Q: How does a small helical binder cover a site where greasy side chains lie among charged ones? The target is an HTH tetR-type domain-containing protein from Actinomycetota.

Target sequence: MSTRPGRTPGPRRPAGTPVGPDEVRRAVLEAAALLFAERGVDAVSLRDIAAQAGVHLALIPRYLGSRDELVIAVFDHLSDRVAQAVMDNPLSGQGFTPDTVMGQWVRVAGALAISGRIREKRSDFNPVTAMAATLAEGYGLDELSARVRATQIVAAALGWRIFEDYLLEAGDLQDVPLQDLRDDLAHSARRLGATPWPSPPNPTPRHDQRSS

Starting minibinder: SRKRRILAIAMLALMIFIEFFRSADDDDDDRKILKIFFKYLKEALKKLLEADDDDDDDIKRFEDYLDDALDDD

Here is the predicted structure of the unmutated complex.
């Protein structure tokens, strides 16, 4: 009677290690979404993703396929995550930084659009179409004016929210209250959205520098 | 996942619109524009419901948020 039954289970995985295909897939997709949003898709290797996810590199092609298939899977995963956030608490915890679901979604969607790997159906809802319809009805803009202004407003919103930290640094604006800058941009966007295209002529430079 | 992609786009559109059209001054004209935008957003959500009933709870929660945000003063 020299050994005791049941004294020690076999080796265990470290706590928090993903186990099984579904948990590995989710961990990889979440790690990739974060890294893609922080660094850009092209700057992230499969080895970086494996390290972040806490999985062996070999599992990524096994469960996620090629790099191109992985990027599409990340986009689908993020779309599901945005839908789930609406269910749980609409807009709660939403933001555009790389650590948020919407911030990750926008950056991955942008990368796919730039590479030509997303094509919108003409009937699909998009923010430009909804904005244009709103401007046409609310401000009485003709259809072309509404489409031009909606496009300009959406471009400004995306540019500001995605590149805000860079733009504040580039413009040496870190000491300006951020909410004041955002409020002014919103005010300018509302004026733009109420203005038919093309815009009125710019103000003439001061005449007193060259007398008539 | 097309339905979920469209819902994510609708959420993005809402976040953009609120950022630019929620006036600090609570202007009546801004409230009109917000109501019109919510009308078009609700129309898009209804079309999505007609195409697929499997995710009705997600879409209904989003519609409820829009209705609550439009509550009269």
């Amino acid at each position: 009677m020299s050994t005791r039954p049941g004294r020690t289970p076999g080796p265990r995985r470290p706590a928090g290690t993903p186990v099984g295909p579904d948990e590995v897939r989710r961990a990889v997709l979440e790690a990739a979404a974060l890294l893609f949003a922080e660094r850009g898709v092209d700057a992230v290797s499969l080895r970086d993703i494996a390290a972040q996810a806490g999985v062996h590199l070999a599992l990524i092609p096994r469960y996620l396929g090629s790099r191109d298939e992985l990027v599409i899977a990340v986009f689908d995963h993020l779309s599901d995550r945005v839908a789930q956030a609406v269910m749980d608490n609409p807009l709660s915890g939403q933001g555009f930084t790389p650590d948020t679901v919407m911030g990750q979604w926008v950056r991955v969607a942008g990368a796919l659009a730039i590479s030509g790997r997303i094509r919108e159906k003409r009937s699909d809802f998009n923010p430009v179409t909804a904005m244009a319809a709103t401007l046409a009805e609310g401000y009485g803009l003709d259809e072309l004016s509404a489409r031009v202004r909606a496009t300009q407003i959406v471009a400004a919103a995306l540019g500001w929210r995605i590149f805000e930290d860079y733009l504040l640094e580039a413009g040496d604006l870190q000491d300006v209250p951020l909410q004041d800058l955002r409020d002014d941009l919103a005010h300018s966007a509302r004026r733009l959205g109420a203005t038919p295209w093309p815009s009125p002529p710019n103000p003439t430079p001061r005449h007193d520098q060259r007398s008539s | 996942s097309r339905k979920r992609r469209i819902l994510a786009i609708a959420m993005l559109a809402l976040m953009i619109f609120i950022e630019f059209f929620r006036s600090a001054d609570d202007d009546d004209d801004d409230r009109k524009i917000l109501k019109i935008f919510f009308k078009y957003l609700k129309e898009a959500l209804k079309k999505l419901l007609e195409a697929d009933d499997d995710d009705d709870d997600d879409i209904k929660r989003f519609e409820d948020y829009l209705d609550d945000a439009l509550d009269d003063d």

A: It has to fit the nonpolar surface while leaving charges with water or a partner. All structures and binding changes here come from prediction, with nothing measured. Each mutant is compared with the parent sequence, the best design so far. Residues mentioned with numbers above 73 are the target's, and the rest are the binder's.

Q: What happens with R2A, L12M, F17L and R22M?

A: The predicted effect is negative, so the parent sequence stays. Ala2 loses the salt bridge to target Asp124, and Leu17 keeps Met131 but loses Thr134. Met12 trades Phe96, Met102 and Val106 for Trp105, while position 22 remains peripheral. Any of these losses could contribute.

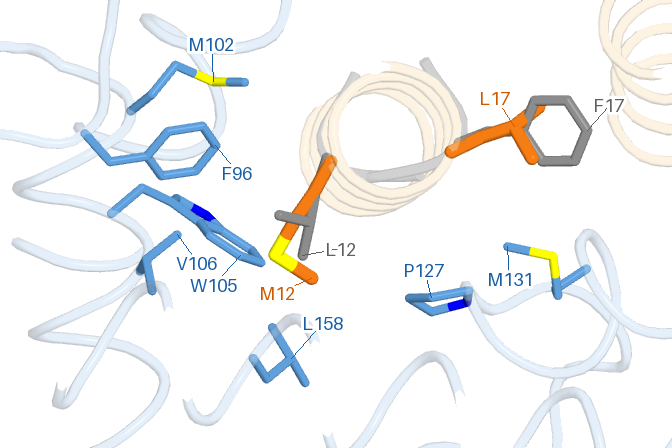
L12M and F17L are shown near target Trp105, Met131 and Leu158, with old side chains gray, new ones orange and target residues blue. Dashes in these pictures mark polar contacts in a single prediction; a bond that most other predictions lack is treated as absent in the text.

Q: And A8K with F37M?

A: The predicted effect is strongly negative, and both are dropped. Ala8 normally rests against target Val82 and Trp105, and Phe37 against Ala130 and Thr134. Burying a lysine may be costly, but the mutant cannot be placed reliably enough to tell.

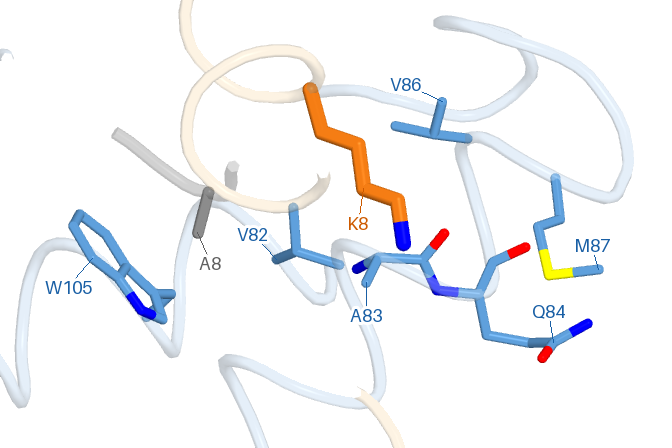
A8K is overlaid on the parent sequence's pose beside target Val82 and Trp105.

Q: What about A44S and Y65H?

A: They are roughly neutral in the prediction and are not kept. Ser44 still touches target Phe125. His65 retains Pro90 and exchanges Leu91 packing for a hydrogen bond to the Met87 backbone, perhaps an even trade.

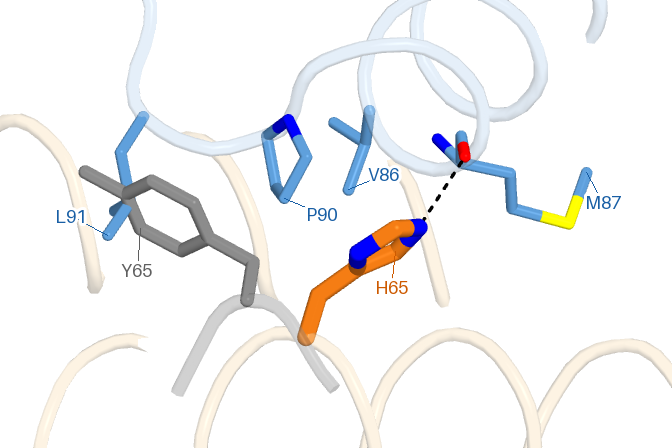
Y65H is shown with target Met87, Pro90 and Leu91.

Q: How do F20I and A44H fare?

A: Their predicted effect is positive, and both enter the parent sequence. In helix 1, Ile20 keeps target Ala189 and a backbone hydrogen bond to Arg190, while shedding the ring's other contacts, including Ile153 and Leu185. His44 meets Phe125 as alanine did, and binder Tyr40 now joins it. The contacts do not clearly explain the gain.

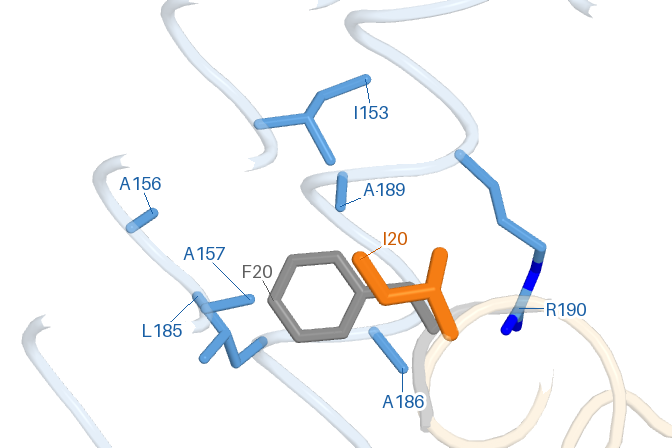
F20I appears among target Ile153, Leu185, Ala189 and Arg190.

Q: What do M11L, M15D and I33M do?

A: All are carried forward, with a positive predicted effect. Met15 lay against target Phe96 and Met102; Asp15 keeps Phe96 and adds a salt bridge and backbone hydrogen bond to Arg161. Met33, in helix 2, adds Leu135, while Leu11 swaps Pro90 and Met102 for Val86. Charge pairing is a plausible benefit, though no mutation is isolated.

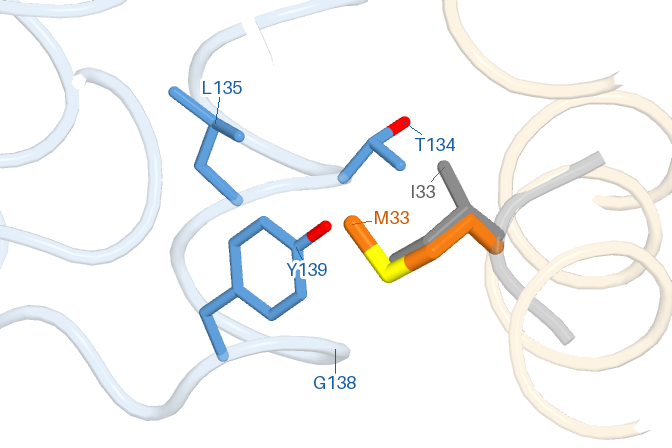
I33M is shown against target Thr134, Leu135, Gly138 and Tyr139.

Q: And L11F, S23P, A24D and R61K?

A: The prediction is essentially unchanged, so the parent sequence stands. Phe11 extends to target Pro90 and Met102, Lys61 only grazes Met87 where arginine packed, and loop residues 23 and 24 make no lasting contact. Touching more residues need not help.

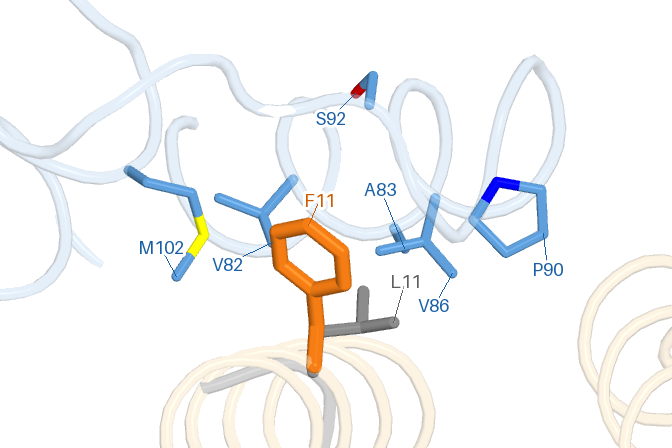
L11F appears with target Val82, Val86, Pro90 and Met102.

Q: What comes of A13T, D30Q, E63I and D68E?

A: A positive predicted effect makes this the parent sequence. Thr13 sits against target Phe125 and Pro127, as alanine did, and the other mutated positions have no steady partners. Binder Asp15 picks up Gln94 and Ile18 picks up Leu91, but the cause of the gain is unclear.

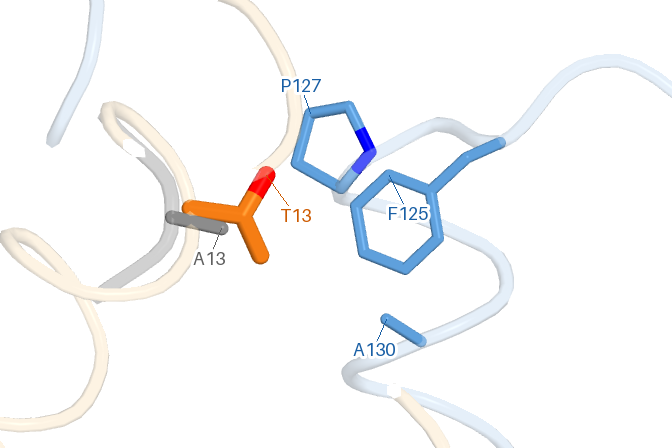
A13T is shown beside target Phe125 and Pro127.

Q: What about A8W and F21M?

A: The predicted effect is large and negative, and neither is kept. Trp8 adds target Met102 to alanine's neighbors, Ser79, Val82 and Trp105, yet binder Ile9 loses Trp105 and Leu11 loses Val82. The bulky ring may displace the helix. Met21 also gives up Met131.

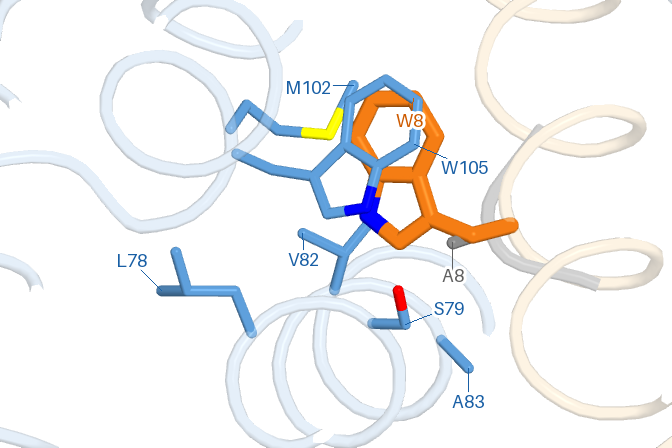
A8W appears among target Ser79, Val82, Met102 and Trp105.

Q: How about R5M, I36L, F37H and Y40F?

A: This set is discarded, its predicted effect being strongly negative. Met5 cannot keep arginine's salt bridge to target Asp76, and Leu36 loses Thr134. Phe40 moves from Phe125 and Ala130 toward Thr134 and Glu137, while His37 puts a more polar ring on Ala130. Both charge pairing and packing may suffer.

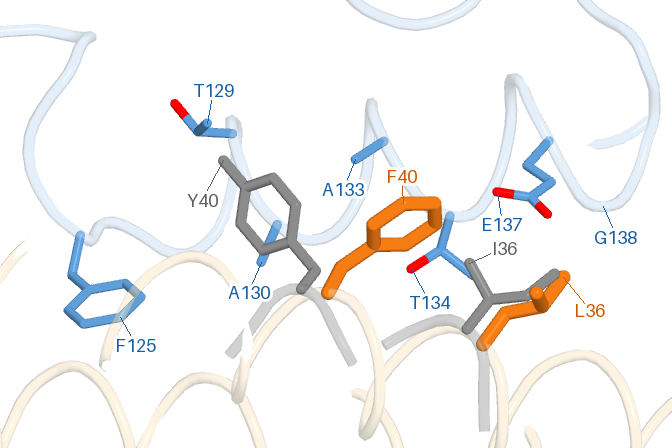
Y40F and I36L are shown with target Phe125, Ala133, Thr134 and Glu137.

Q: And A10F with T13I?

A: They have a sharply negative predicted effect and are dropped. Phe10 spreads from target Phe125 onto Pro127, Ile13 leaves Phe125 for Val154, and binder Ile9 loses Phe125. This face of helix 1 may lack room for both enlargements.

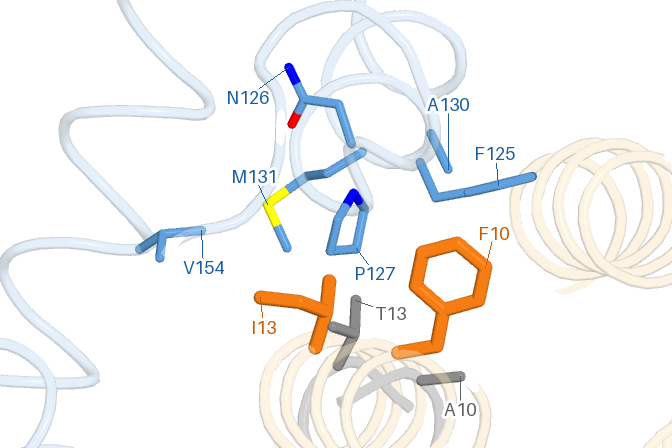
T13I and A10F appear near target Phe125, Pro127 and Val154.

Q: What follows from L7A, A8I and S23W?

A: The predicted effect is again strongly negative, leaving the parent sequence in place. Ala7 no longer reaches target Ala83, Ile8 exchanges Val82 for Phe75, and Trp23 finds no stable partner. Binder Arg2 loses Asp124 and Arg4 switches from Asp80 to Asp76, suggesting that the start of the helix is disturbed.

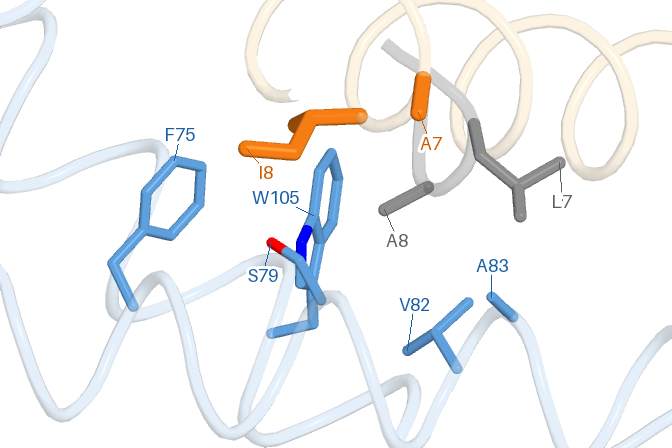
A8I and L7A are shown with target Phe75, Val82, Ala83 and Trp105.

Q: What about A8V and R61Y?

A: Their predicted effect is about neutral, and they are not adopted. Val8 keeps alanine's contacts with target Ser79, Val82 and Trp105, and Tyr61 lies on Met87 as arginine did. A modest enlargement at position 8 seems tolerable.

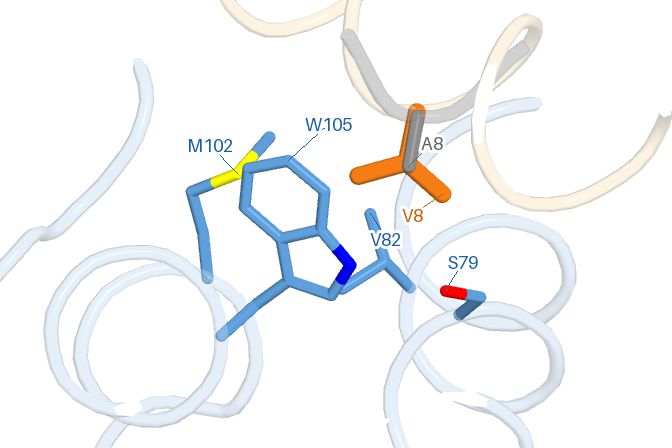
A8V appears beside target Ser79, Val82 and Trp105.

Q: And S1G, A8L, F17N and Y40P?

A: The predicted effect is negative, so none stays. Gly1 and Leu8 retain their predecessors' partners. Asn17 largely withdraws from target Ala130, Met131 and Thr134, and Pro40 only brushes Phe125. Losing these aromatic rings may matter, and proline may also distort helix 2.

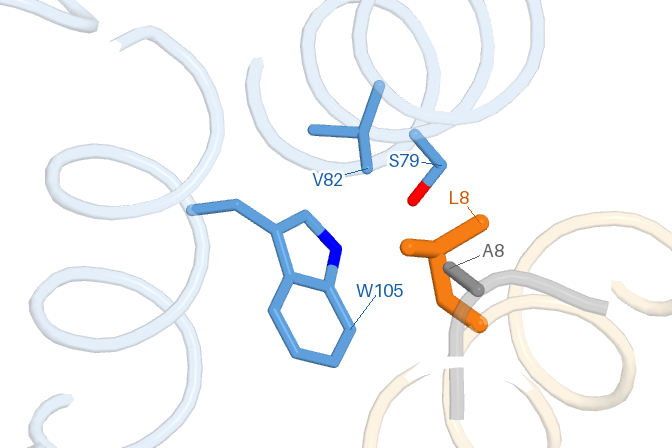
A8L is shown with target Ser79, Val82 and Trp105.

Q: What do L12I and I36V change?

A: The predicted effect is close to neutral, and the parent sequence holds. Ile12 keeps target Trp105 and trades Phe96 for Met102 and Val106, while Val36 still meets Thr134 and Glu137. Similar nonpolar side chains appear to serve equally well here.

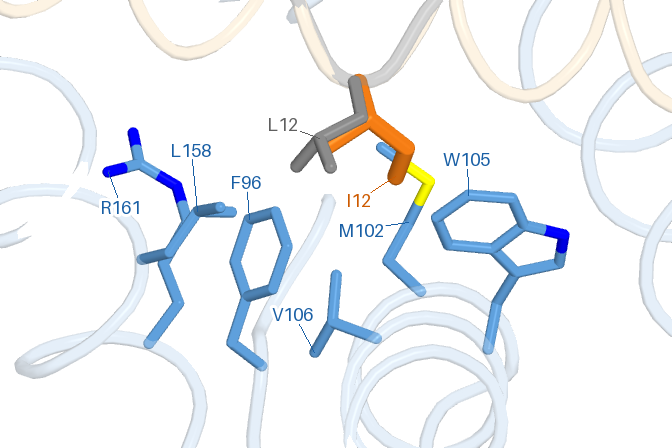
L12I appears among target Phe96, Met102, Trp105 and Val106.

Q: How do E19K, F21P, M33R and I36F fare?

A: They are rejected, with a large negative predicted effect. Lys19 loses glutamate's salt bridge to target Arg161. Arg33 gives up methionine's packing and, although it hydrogen-bonds to Tyr139, brings positive charge near Arg190. Pro21 leaves Met131 and Arg190, Phe36 adds Ala133, and the whole binder shifts. Repulsion and helix disruption are both plausible causes.

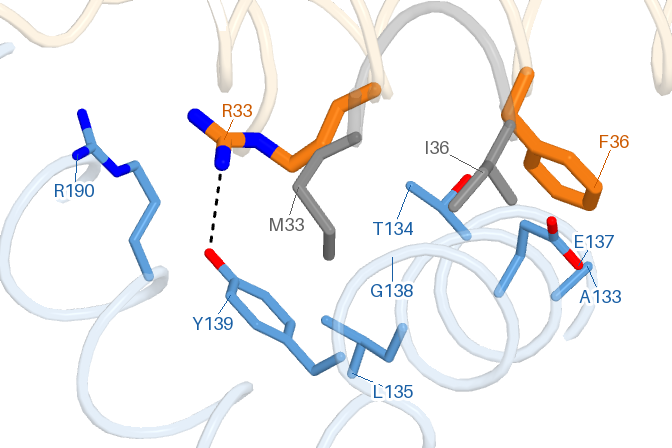
M33R and I36F are shown with target Ala133, Thr134, Tyr139 and Arg190.

Q: What about R4N, A8L and S23Y?

A: The predicted effect is negative, and they are set aside. Asn4 touches target Asp76 but lacks the salt bridge to Asp80. Leu8 moves from Ser79 and Val82 toward Phe75, and binder Arg2 loses Asp124. Tyr23's new contact with Leu91 apparently does not compensate.

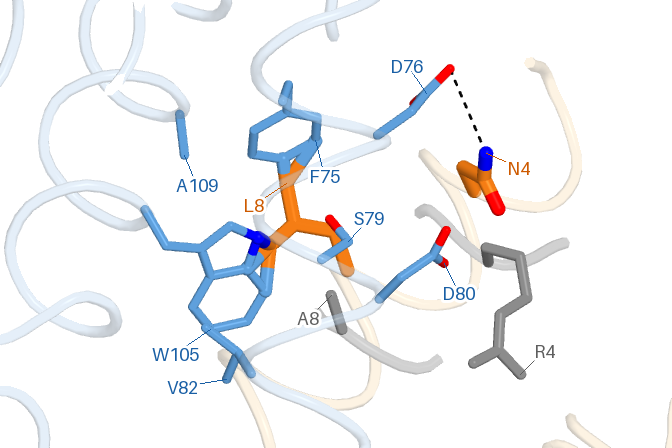
A8L and R4N appear near target Phe75, Asp76, Asp80 and Trp105.

Q: And E19S with F62L?

A: This pair has a positive predicted effect and joins the parent sequence. Ser19 replaces the salt bridge to target Arg161 with a hydrogen bond, which may suffice because Asp15 already pairs with that charge. In helix 3, Leu62 meets Pro90 instead of Met87, while binder Arg22 and Phe38 gain contact with Leu91. Either mutation could be responsible.

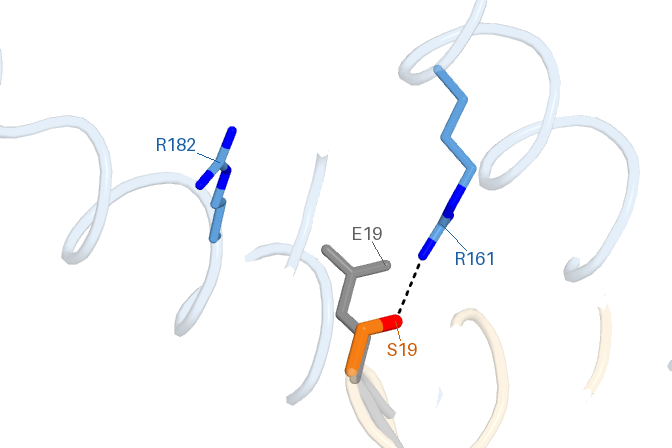
E19S is shown with target Arg161 and Arg182.

Q: What happens with L12M, F17L and I20Q?

A: The predicted effect is strongly negative, so the parent sequence is retained. Met12 exchanges target Leu158 for Phe96 and Met102, and Leu17 loses Ala130. Gln20 loses the backbone hydrogen bond to Arg190 and sets a polar side chain against Ile153 and Ala189. That may be costly, but L12M and F17L also appear in an earlier unfavorable mutant.

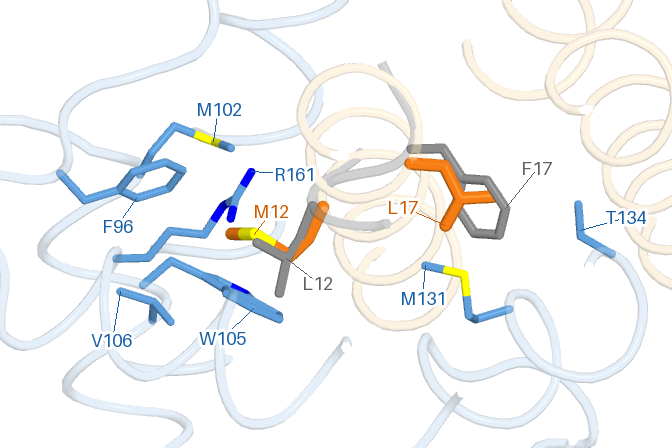
L12M and F17L appear with target Phe96, Trp105, Met131 and Thr134.

Q: Which design is best overall?

A: The one carrying M11L, A13T, M15D, E19S, F20I, D30Q, I33M, A44H, F62L, E63I and D68E. Relative to the start, their combined predicted effect is strongly positive, and the interface is modelled with confidence.

Its sequence is: SRKRRILAIALLTLDIFISIFRSADDDDDQRKMLKIFFKYLKEHLKKLLEADDDDDDDIKRLIDYLDEALDDD

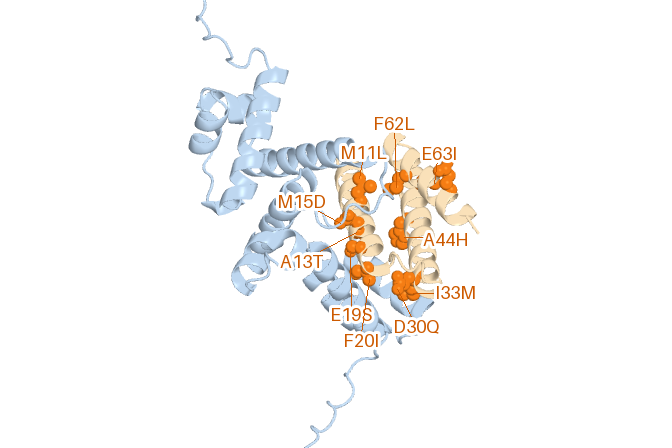
The whole complex shows the target in pale blue and the binder in pale orange, with mutated side chains as orange spheres.

Q: What does this target want from a binder?

A: The predictions favor a mostly nonpolar face on helix 1: alanine or valine at 8 and leucine or isoleucine at 12 against target Trp105, small residues at 10 and 13 beside Phe125, phenylalanines at 17 and 21 on Met131, and isoleucine at 20 on Ala189. Helix 2 adds Met33 near Leu135 and Tyr40 on Phe125, while Leu62 and Tyr65 of helix 3 cover Pro90.

Around that core they favor complementary polar groups, with binder Arg2, Arg4 and Arg5 facing target Asp124, Asp80 and Asp76, and Asp15 and Ser19 facing Arg161. They disfavor removing those arginines, exceeding valine's size at 8, placing positive charge at 19 or 33, and putting proline or polar amides at helical packing positions. Because the mutations come in groups, each of these preferences remains an inference.